# Changing an antibody Fv against a Pseudomonas AlpA family regulator

The target is an AlpA family transcriptional regulator from Pseudomonas.

Target sequence: MDFIHTDSPPIFLLRLRDVMDRVGLRSSAIYQSVQRGTFPKPIRLGDSASVAWLDQEVDAWLRTRLMSRPPNPPPRKRRLKGGHEGGQIND

Starting Fv, with heavy chain (HC) and light chain (LC) each numbered sequentially: VH: QVQLKQSGPGLVQPSQSLSITCTVSGFSLSKYQFHWVRQSPGKGLEWLGVILANGTKRYNTPFTSRLSINKDNSKSQVFFKMNSLQSNDTAIYYCARASGYDPFYMDYWGQGTLVTVSA VL: DILLTQSPVILSVSPGERVSFSCRASQSIRSNLHWYQQRTNGSPRLLIKYARILMSGIPSRFSGSGSGTDFTLSINSVESEDIADYYCQQTLELPFTFGAGTKLELK

The two are predicted to dock like this:
């Protein structure tokens, strides 16, 4: 078996877990972005309710984020259980 | 219904600046990305740069010192400005829309603006 | 920059013939290749995204194949309205680049 020598690799389909791992978002955020038109829509697999995403489109979304350089966003608040880090003490 | 209409053709003298306005209709400009591409007999199609929905800009390296892409969401307009034109900048200049969630293919193009730089 | 080499420069065919357009990348671009049609005096028109996904409204006689470095656009039965220039574009990395094009003309 030698996938490295294949010149025409197949279209890759990603299931939700693969997408979450790839983009670092929870499923609710992914679906909200799909609803808003800011994340690729999934495709249906056959006649089932199962869906998948085209690897190329998820990769394009990621590459768009990397191309984007919004102003330095304010630091996100971290969930800390009794930790001091929640206070932004760095001046 | 999706339309990108560009300002008319231009004659530009060497070392002068070029400005083109792309006015869009049929969709919200703020949700899309816009590319500028030029076409000349000598070099064919040449990507110049992009402005993303969030305002981030990327320019092709040879043009970074003289190209400016801006937009005004309230006027539904994308602006292209290039300074220090020379005769080899003679080309047809296009604005092109990327799809709403994927900036990596250009699904609608303006009609093009012929720009001639006098010799 | 990733160079795209299109061949041949000109394809001369009769209506009804099958034709293929070649695009070769200087390095692997996986499937980040798109095909555009440009008729005389027209703007480019997107035919195929990501090597082989046909855009809505494009006739089914058009198809695309390939990945990595070698890509093909095919028309299985050329019609007169297909007379145009055809360009490939890569979008794996900046700067995005286009091939020099292949002209399709009638014999």
């Amino acid at each position: 078996m030698d996938f490295i020598h294949t010149d025409s690799p197949p279209i890759f389909l990603l299931r939700l877990r693969d997408v979450m791992d790839r983009v670092g978002l929870r499923s609710s955020a992914i679906y909200q972005s799909v609803q808003r038109g800011t994340f690729p829509k999934p495709i249906r697999l056959g006649d089932s309710a199962s869906v998948a995403w085209l690897d190329q489109e998820v990769d394009a979304w990621l590459r768009t984020r990397l191309m984007s350089r919004p102003p330095n966003p304010p630091p996100r608040k971290r969930r800390l259980k009794g930790g001091h880090e929640g206070g932004q003490i760095n001046d | 219904q999706v339309q990108l209409k560009q300002s008319g053709p231009g004659l530009v003298q060497p070392s002068q600046s070029l400005s083109i306005t792309c006015t869009v209709s049929g969709f919200s400009l703020s949700k899309y990305q816009f590319h500028w591409v030029r076409q000349s007999p000598g070099k064919g199609l040449e990507w110049l740069g992009v402005i993303l929905a969030n305002g981030t800009k990327r320019y092709n390296t040879p043009f970074t010192s003289r190209l400016s892409i801006n937009k005004d969401n309230s006027k539904s307009q994308v602006f292209f400005k290039m300074n220090s034109l020379q005769s080899n900048d003679t080309a047809i200049y296009y604005c092109a829309r990327a799809s709403g969630y994927d900036p990596f293919y250009m699904d609608y193009w303006g009609q093009g603006t012929l720009v001639t730089v006098s010799a | 920059d990733i160079l795209l080499t299109q061949s041949p420069v000109i394809l001369s065919v009769s209506p009804g013939e099958r034709v293929s357009f070649s695009c070769r990348a200087s390095q692997s671009i996986r499937s980040n290749l798109h095909w555009y049609q440009q008729r005389t005096n027209g703007s480019p028109r997107l035919l195929i995204k990501y090597a082989r996904i046909l855009m809505s409204g494009i006739p089914s006689r058009f198809s695309g194949s390939g990945s990595g470095t070698d890509f093909t656009l095919s028309i299985n039965s050329v019609e007169s309205e297909d007379i145009a220039d055809y360009y490939c574009q890569q979008t794996l990395e900046l700067p995005f680049t286009f091939g020099a094009g292949t002209k399709l003309e009638l014999k």

All structures and effects on binding described here are computational predictions, not measurements.

## HC D102Y and F104Q

Combining D102Y and F104Q in CDR-H3 gives a poorer predicted binder than the starting design, which remains the reference. Originally HC Asp102 rests against target Ala60, and HC Phe104 against target Ala60, Arg63 and Met67. The candidate cannot be placed reliably. Losing the phenyl ring may cost nonpolar contact, but either change could be responsible.

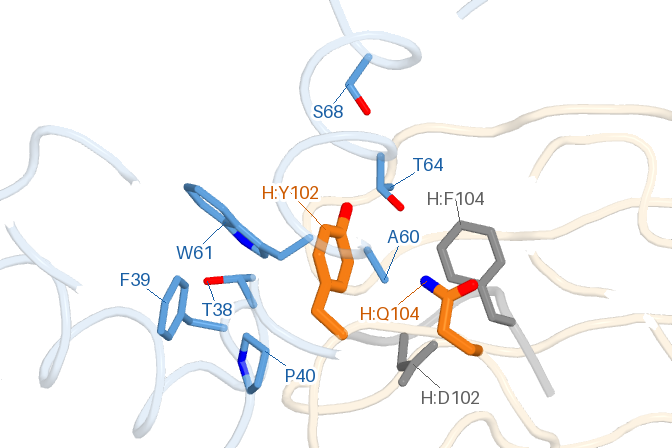
HC D102Y and F104Q near target Ala60, Trp61 and Thr64, with old side chains gray, new ones orange and target residues blue. Dashes in these pictures mark polar contacts in a single prediction; the discussion ignores those that don't recur across predictions.

## LC Y50I

With Y50I in CDR-L2, predicted binding is weaker. LC Tyr50 lies against target Gln56, whereas the isoleucine candidate has no dependable pose. A branched aliphatic group may be a poor substitute for the flat ring.

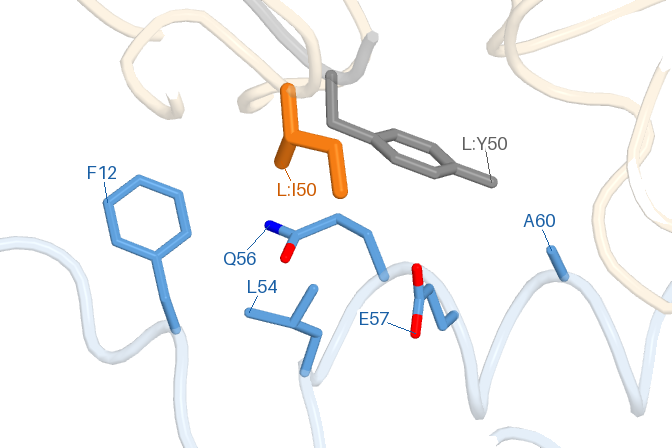
LC Y50I beside target Gln56, Glu57 and Ala60.

## HC Y101W and LC S31R

The candidate carrying Y101W in CDR-H3 and S31R in CDR-L1 is expected to be a stronger binder and becomes the reference. HC Trp101 keeps the tyrosine's contacts with target Thr38, Phe39 and Pro40, and its larger ring also reaches helical Glu57, Ala60 and Trp61. Where LC Ser31 only grazes target Gln56, arginine hydrogen-bonds to it and forms a salt bridge with target Asp55. This comparison alone cannot divide the credit.

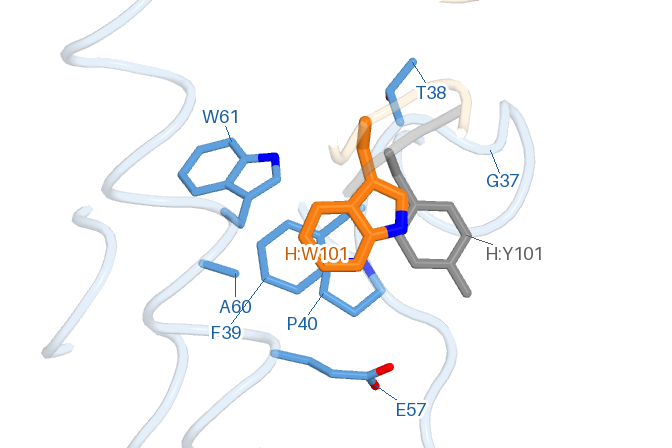
HC Y101W among target Thr38, Phe39, Pro40, Glu57, Ala60 and Trp61.

## HC L52Y

L52Y in CDR-H2 makes a poorer predicted binder. HC Leu52 sits against target Met67 and Ser68, but with tyrosine the placement becomes uncertain. The long, hydroxyl-tipped side chain may be hard to accommodate there.

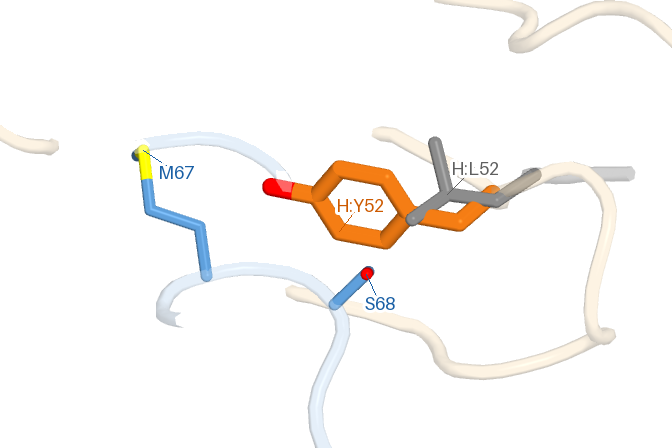
HC L52Y next to target Met67 and Ser68.

## HC W101S

Predicted binding is weaker after W101S in CDR-H3. HC Ser101 loses the tryptophan's hold on the target loop from Thr38 to Pro40 and only brushes target Ala60, Trp61 and Thr64. Serine appears too small to bridge loop and helix.

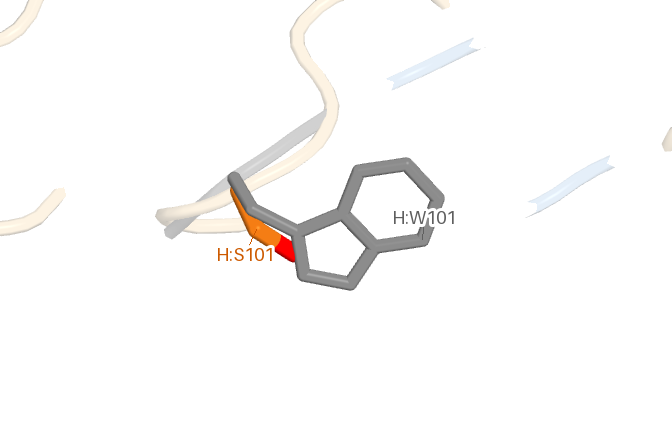
HC W101S, with the old binder laid onto the new pose and no target residue close enough to draw.

## LC R52W

R52W in CDR-L2 yields a better predicted binder and is carried forward. In the reference, LC Arg52 scarcely reaches target Ser8 and Ile11, while tryptophan settles against target Ile11 and Leu54. Covering these nonpolar side chains plausibly outweighs the accompanying loss of the salt bridge between LC Arg31 and target Asp55.

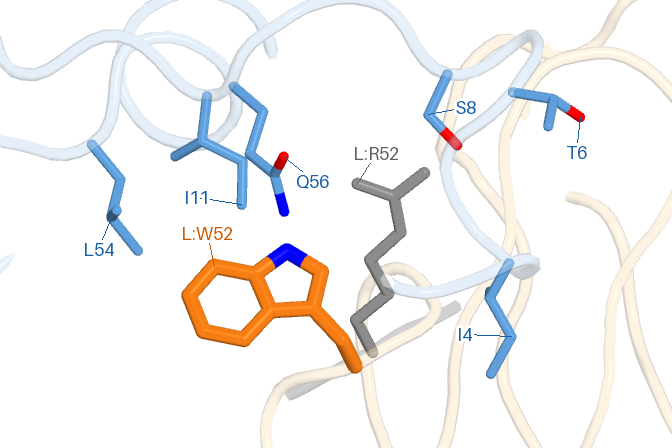
LC R52W near target Ser8, Ile11, Leu54 and Gln56.

## LC R31L and Y50S

Together, R31L in CDR-L1 and Y50S in CDR-L2 make predicted binding far weaker. In the reference, LC Arg31 hydrogen-bonds to the backbone of target Pro9 and touches target Gln56, with which LC Tyr50 forms a backbone hydrogen bond. No trustworthy pose emerges for the candidate, and the two effects cannot be separated here.

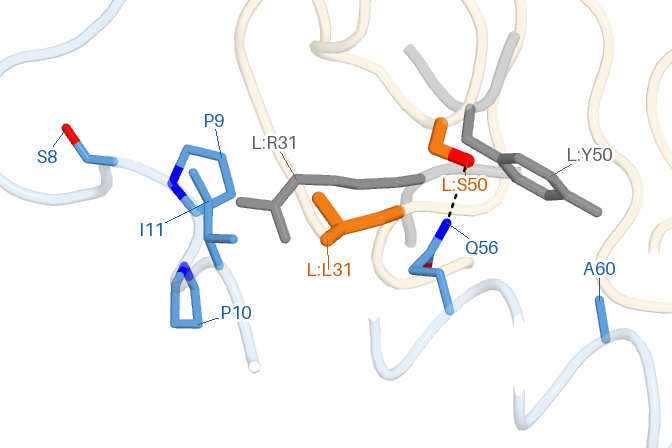
LC R31L and Y50S with target Pro9, Ile11, Gln56 and Ala60.

## HC N54D and W101Y

Pairing N54D in CDR-H2 with W101Y in CDR-H3 produces a poorer predicted binder. HC Asn54 hydrogen-bonds to the backbone of target Ser68, and aspartate still bonds to that residue. HC Tyr101 retains target Thr38, Phe39 and Pro40 but gives up the tryptophan's packing along the helix. That loss looks the likelier cause, although the added charge could contribute.

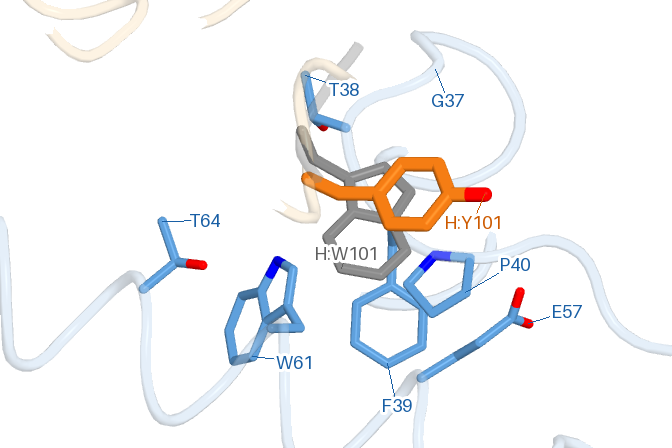
HC W101Y with target Thr38, Phe39, Pro40 and Trp61.

## HC N54Q and W101Y

With N54Q alongside W101Y, the Fv is expected to be a weaker binder. HC Gln54 keeps a hydrogen bond to target Ser68. HC Tyr101 hydrogen-bonds to target Glu57 and makes a backbone hydrogen bond with Thr64, but loses target Thr38, Ala60 and Trp61. The polar gains, including a restored salt bridge from LC Arg31 to target Asp55, apparently do not compensate.

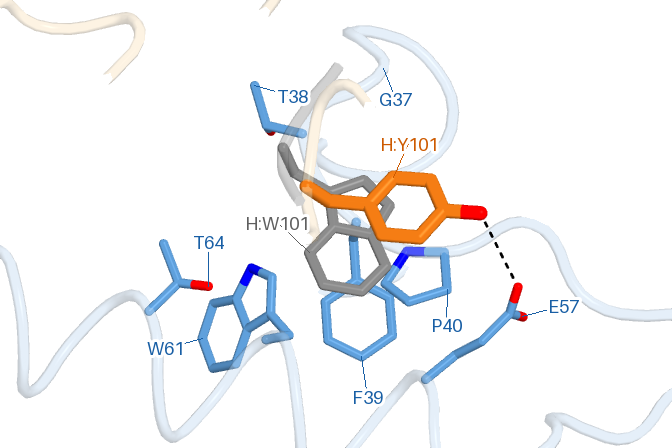
HC W101Y beside target Phe39, Pro40, Glu57 and Thr64.

## HC W101Y

W101Y alone weakens predicted binding. HC Tyr101 covers target Thr38, Phe39 and Pro40, but its link to the helix shrinks to a backbone hydrogen bond with target Thr64. As in both paired candidates, LC Trp52 also parts from target Leu54. This isolates the preference for HC Trp101, probably owing to its broader ring.

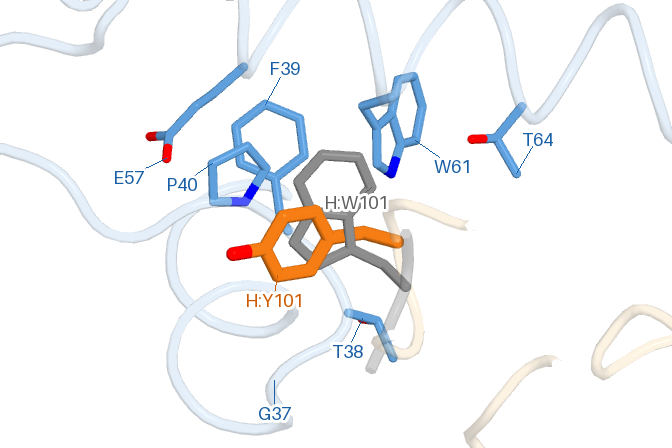
HC W101Y near target Thr38, Pro40, Trp61 and Thr64.

## LC R31T

R31T in CDR-L1 leaves predicted binding about the same, and the reference keeps arginine. LC Thr31 loses the hydrogen bond and packing with target Pro9 and only skims target Gln56. LC Trp52 gains contact with that proline, which may offset the loss.

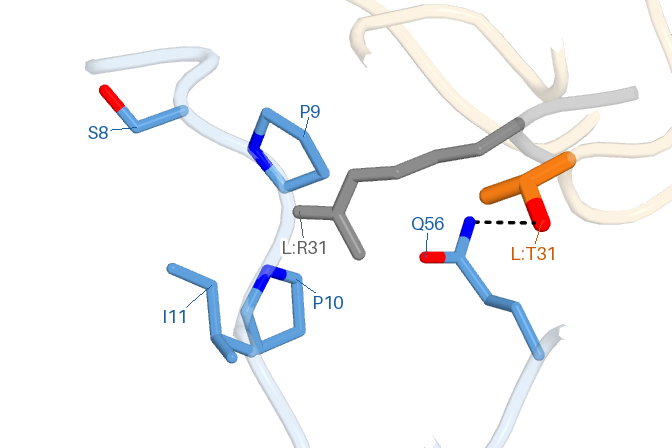
LC R31T beside target Pro9 and Gln56.

## LC Y50D

The Y50D candidate is a far poorer predicted binder. LC Tyr50 has a backbone hydrogen bond with target Gln56, but the aspartate version cannot be positioned with confidence. Removing the ring and placing a negative charge near target Gln56 and Glu57 may both be costly.

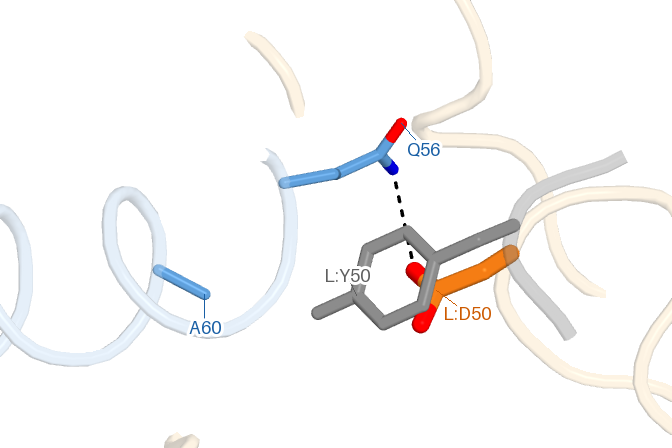
LC Y50D with target Gln56 and Ala60.

## HC P103V

Predicted binding is stronger with P103V in CDR-H3, and this candidate becomes the reference. HC Val103 preserves the proline's contacts with target Thr64 and Met67 and adds a backbone hydrogen bond to Thr64, possibly because valine has the amide hydrogen that proline lacks. HC Lys31 and Thr56 also gain hydrogen bonds to the target backbone, at Arg36 and Ser68 respectively. Some packing is lost, including that of LC Trp52 against target Leu54.

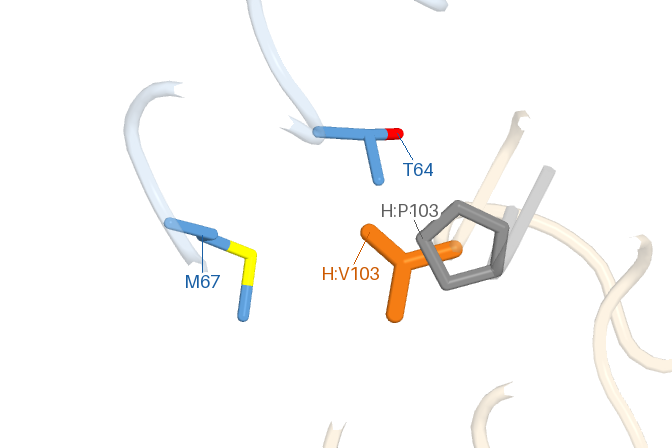
HC P103V next to target Thr64 and Met67.

## HC L52F and LC L92F

After L52F in CDR-H2 and L92F in CDR-L3, predicted binding is essentially unchanged, and neither is kept. HC Phe52 meets target Met67 and Ser68 as leucine does, while LC Phe92 loses a backbone hydrogen bond to target Arg63. A ring without a hydroxyl seems tolerable at HC 52, though opposing effects could be cancelling.

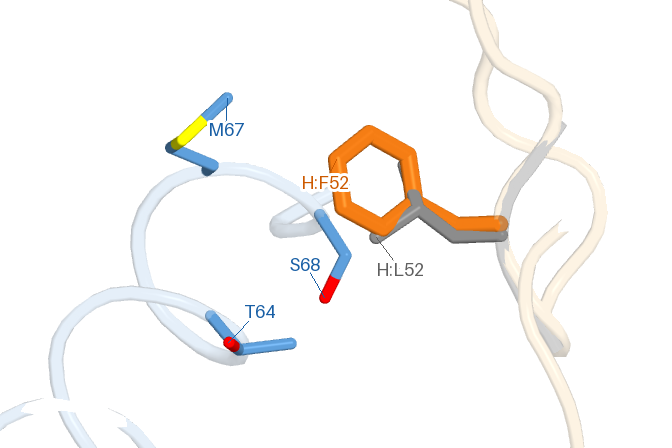
HC L52F near target Thr64, Met67 and Ser68.

## LC Y50N

Y50N in CDR-L2 is expected to give a much weaker binder. In this reference LC Tyr50 only grazes target Gln56 and Ala60, and asparagine still grazes Gln56. Target Pro9 trades contact with LC Ser67 for LC Trp52. These small differences do not explain so large a drop.

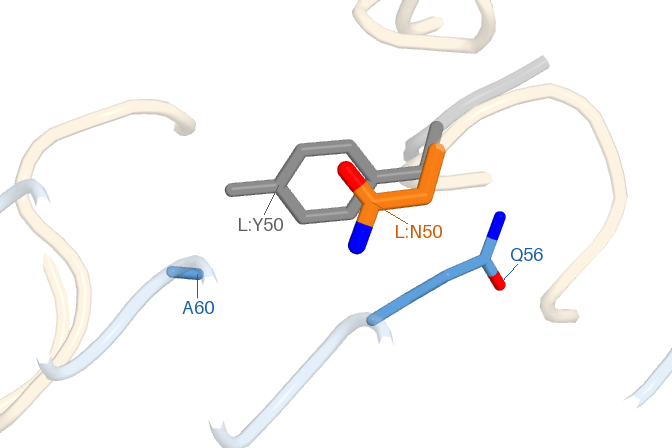
LC Y50N beside target Gln56 and Ala60.

## LC R31E

Reversing a CDR-L1 charge with R31E makes little difference to predicted binding, so the reference stands. LC Arg31 leans on target Pro9, whereas glutamate hardly reaches target Pro9 or Gln56. Together with the threonine result, this suggests that a positive charge is dispensable here.

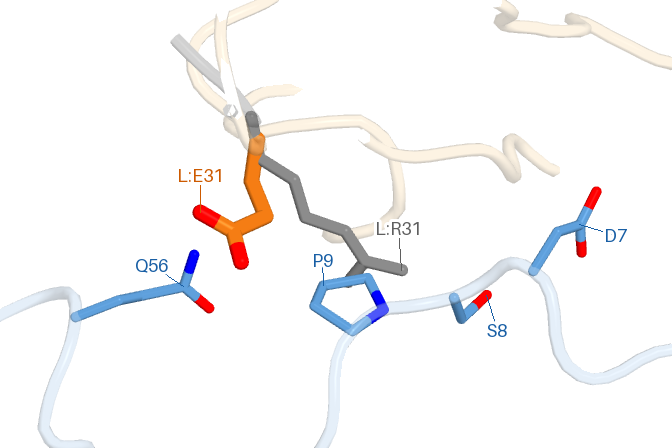
LC R31E with target Asp7, Ser8, Pro9 and Gln56.

## HC L52M and G100A

L52M in CDR-H2 and G100A in CDR-H3 give a better predicted binder, and both enter the reference. HC Met52 touches target Met67 and Ser68 just as leucine does, and HC Ala100, like glycine, lies at the fringe of target Gly37 and Thr38. The contacts leave the gain unexplained. Flexible methionine might fit more closely, or alanine might steady the loop, but neither is tested alone.

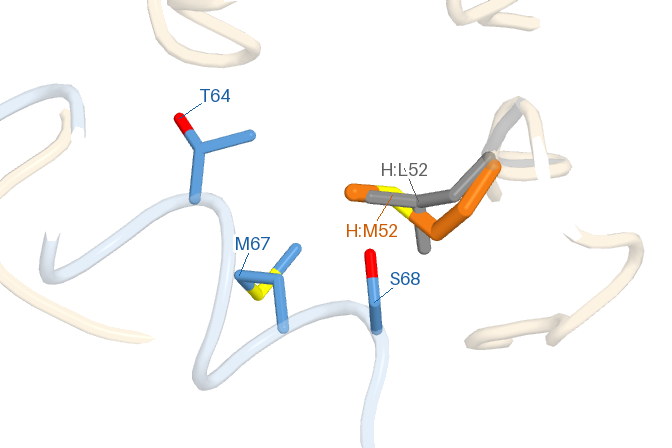
HC L52M near target Thr64, Met67 and Ser68, with the old binder laid onto the new pose.

## HC D102N

Predicted binding is far weaker with D102N in CDR-H3. The Fv shifts, and HC Asn102 meets target Trp61 in place of the aspartate's partner, Ala60. Hydrogen bonds from HC Lys31 to target Arg36 and from LC Trp52 to target Gln56 disappear. Aspartate has no salt bridge to the target, so its role may be indirect, perhaps in shaping the loop.

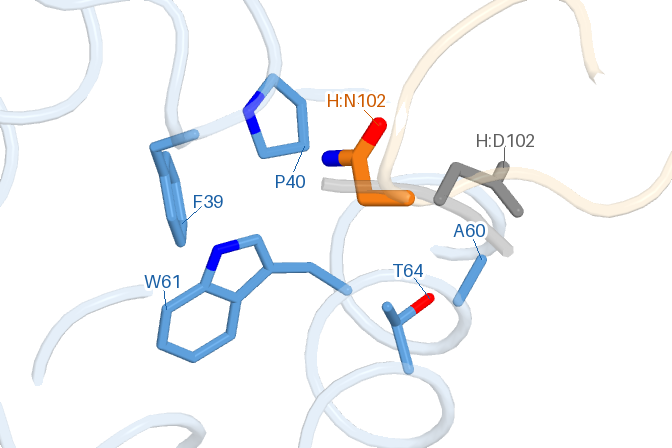
HC D102N among target Phe39, Pro40, Ala60, Trp61 and Thr64.

## The resulting design

The best design carries HC L52M, G100A, Y101W and P103V with LC S31R and R52W. It is expected to be a far stronger binder than the start, and its interface is modelled with moderate confidence.

Final sequence: VH: QVQLKQSGPGLVQPSQSLSITCTVSGFSLSKYQFHWVRQSPGKGLEWLGVIMANGTKRYNTPFTSRLSINKDNSKSQVFFKMNSLQSNDTAIYYCARASAWDVFYMDYWGQGTLVTVSA VL: DILLTQSPVILSVSPGERVSFSCRASQSIRRNLHWYQQRTNGSPRLLIKYAWILMSGIPSRFSGSGSGTDFTLSINSVESEDIADYYCQQTLELPFTFGAGTKLELK

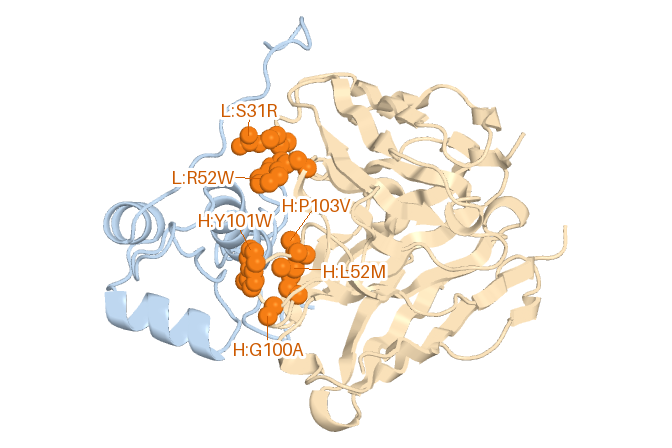
The whole final complex, with the target pale blue, the binder pale orange and side chains that differ from the start as orange spheres.

## What this target wants from a binder

The predictions favor a largely nonpolar CDR-H3 against the target helix. Tryptophan at HC 101 spans from the target's Thr38–Pro40 loop to Glu57 and Trp61. Valine at HC 103 combines packing with a backbone hydrogen bond to target Thr64, and HC Phe104 covers target Ala60, Arg63 and Met67. Aspartate is preferred at HC 102. Beside target Met67 and Ser68, HC 52 suits a nonpolar side chain, with methionine faring best when paired with HC Ala100.

On the light chain, the predictions favor tryptophan at LC 52, against target Ile11, and tyrosine at LC 50 despite its sparse contacts. LC 31 accepts arginine, threonine or glutamate. Polar contacts complete the modelled interface, though none is tested alone: HC Asn54, Thr56 and Arg58 bond to the target backbone from Met67 to Arg69, LC Asn32, Thr91 and Leu92 engage target Arg63, and LC Lys49 pairs with target Glu57.

The changes to avoid, on these predictions, are smaller residues at HC 101, asparagine at HC 102, HC D102Y combined with F104Q, tyrosine at HC 52, and replacement of LC Tyr50, above all by a small polar or acidic residue.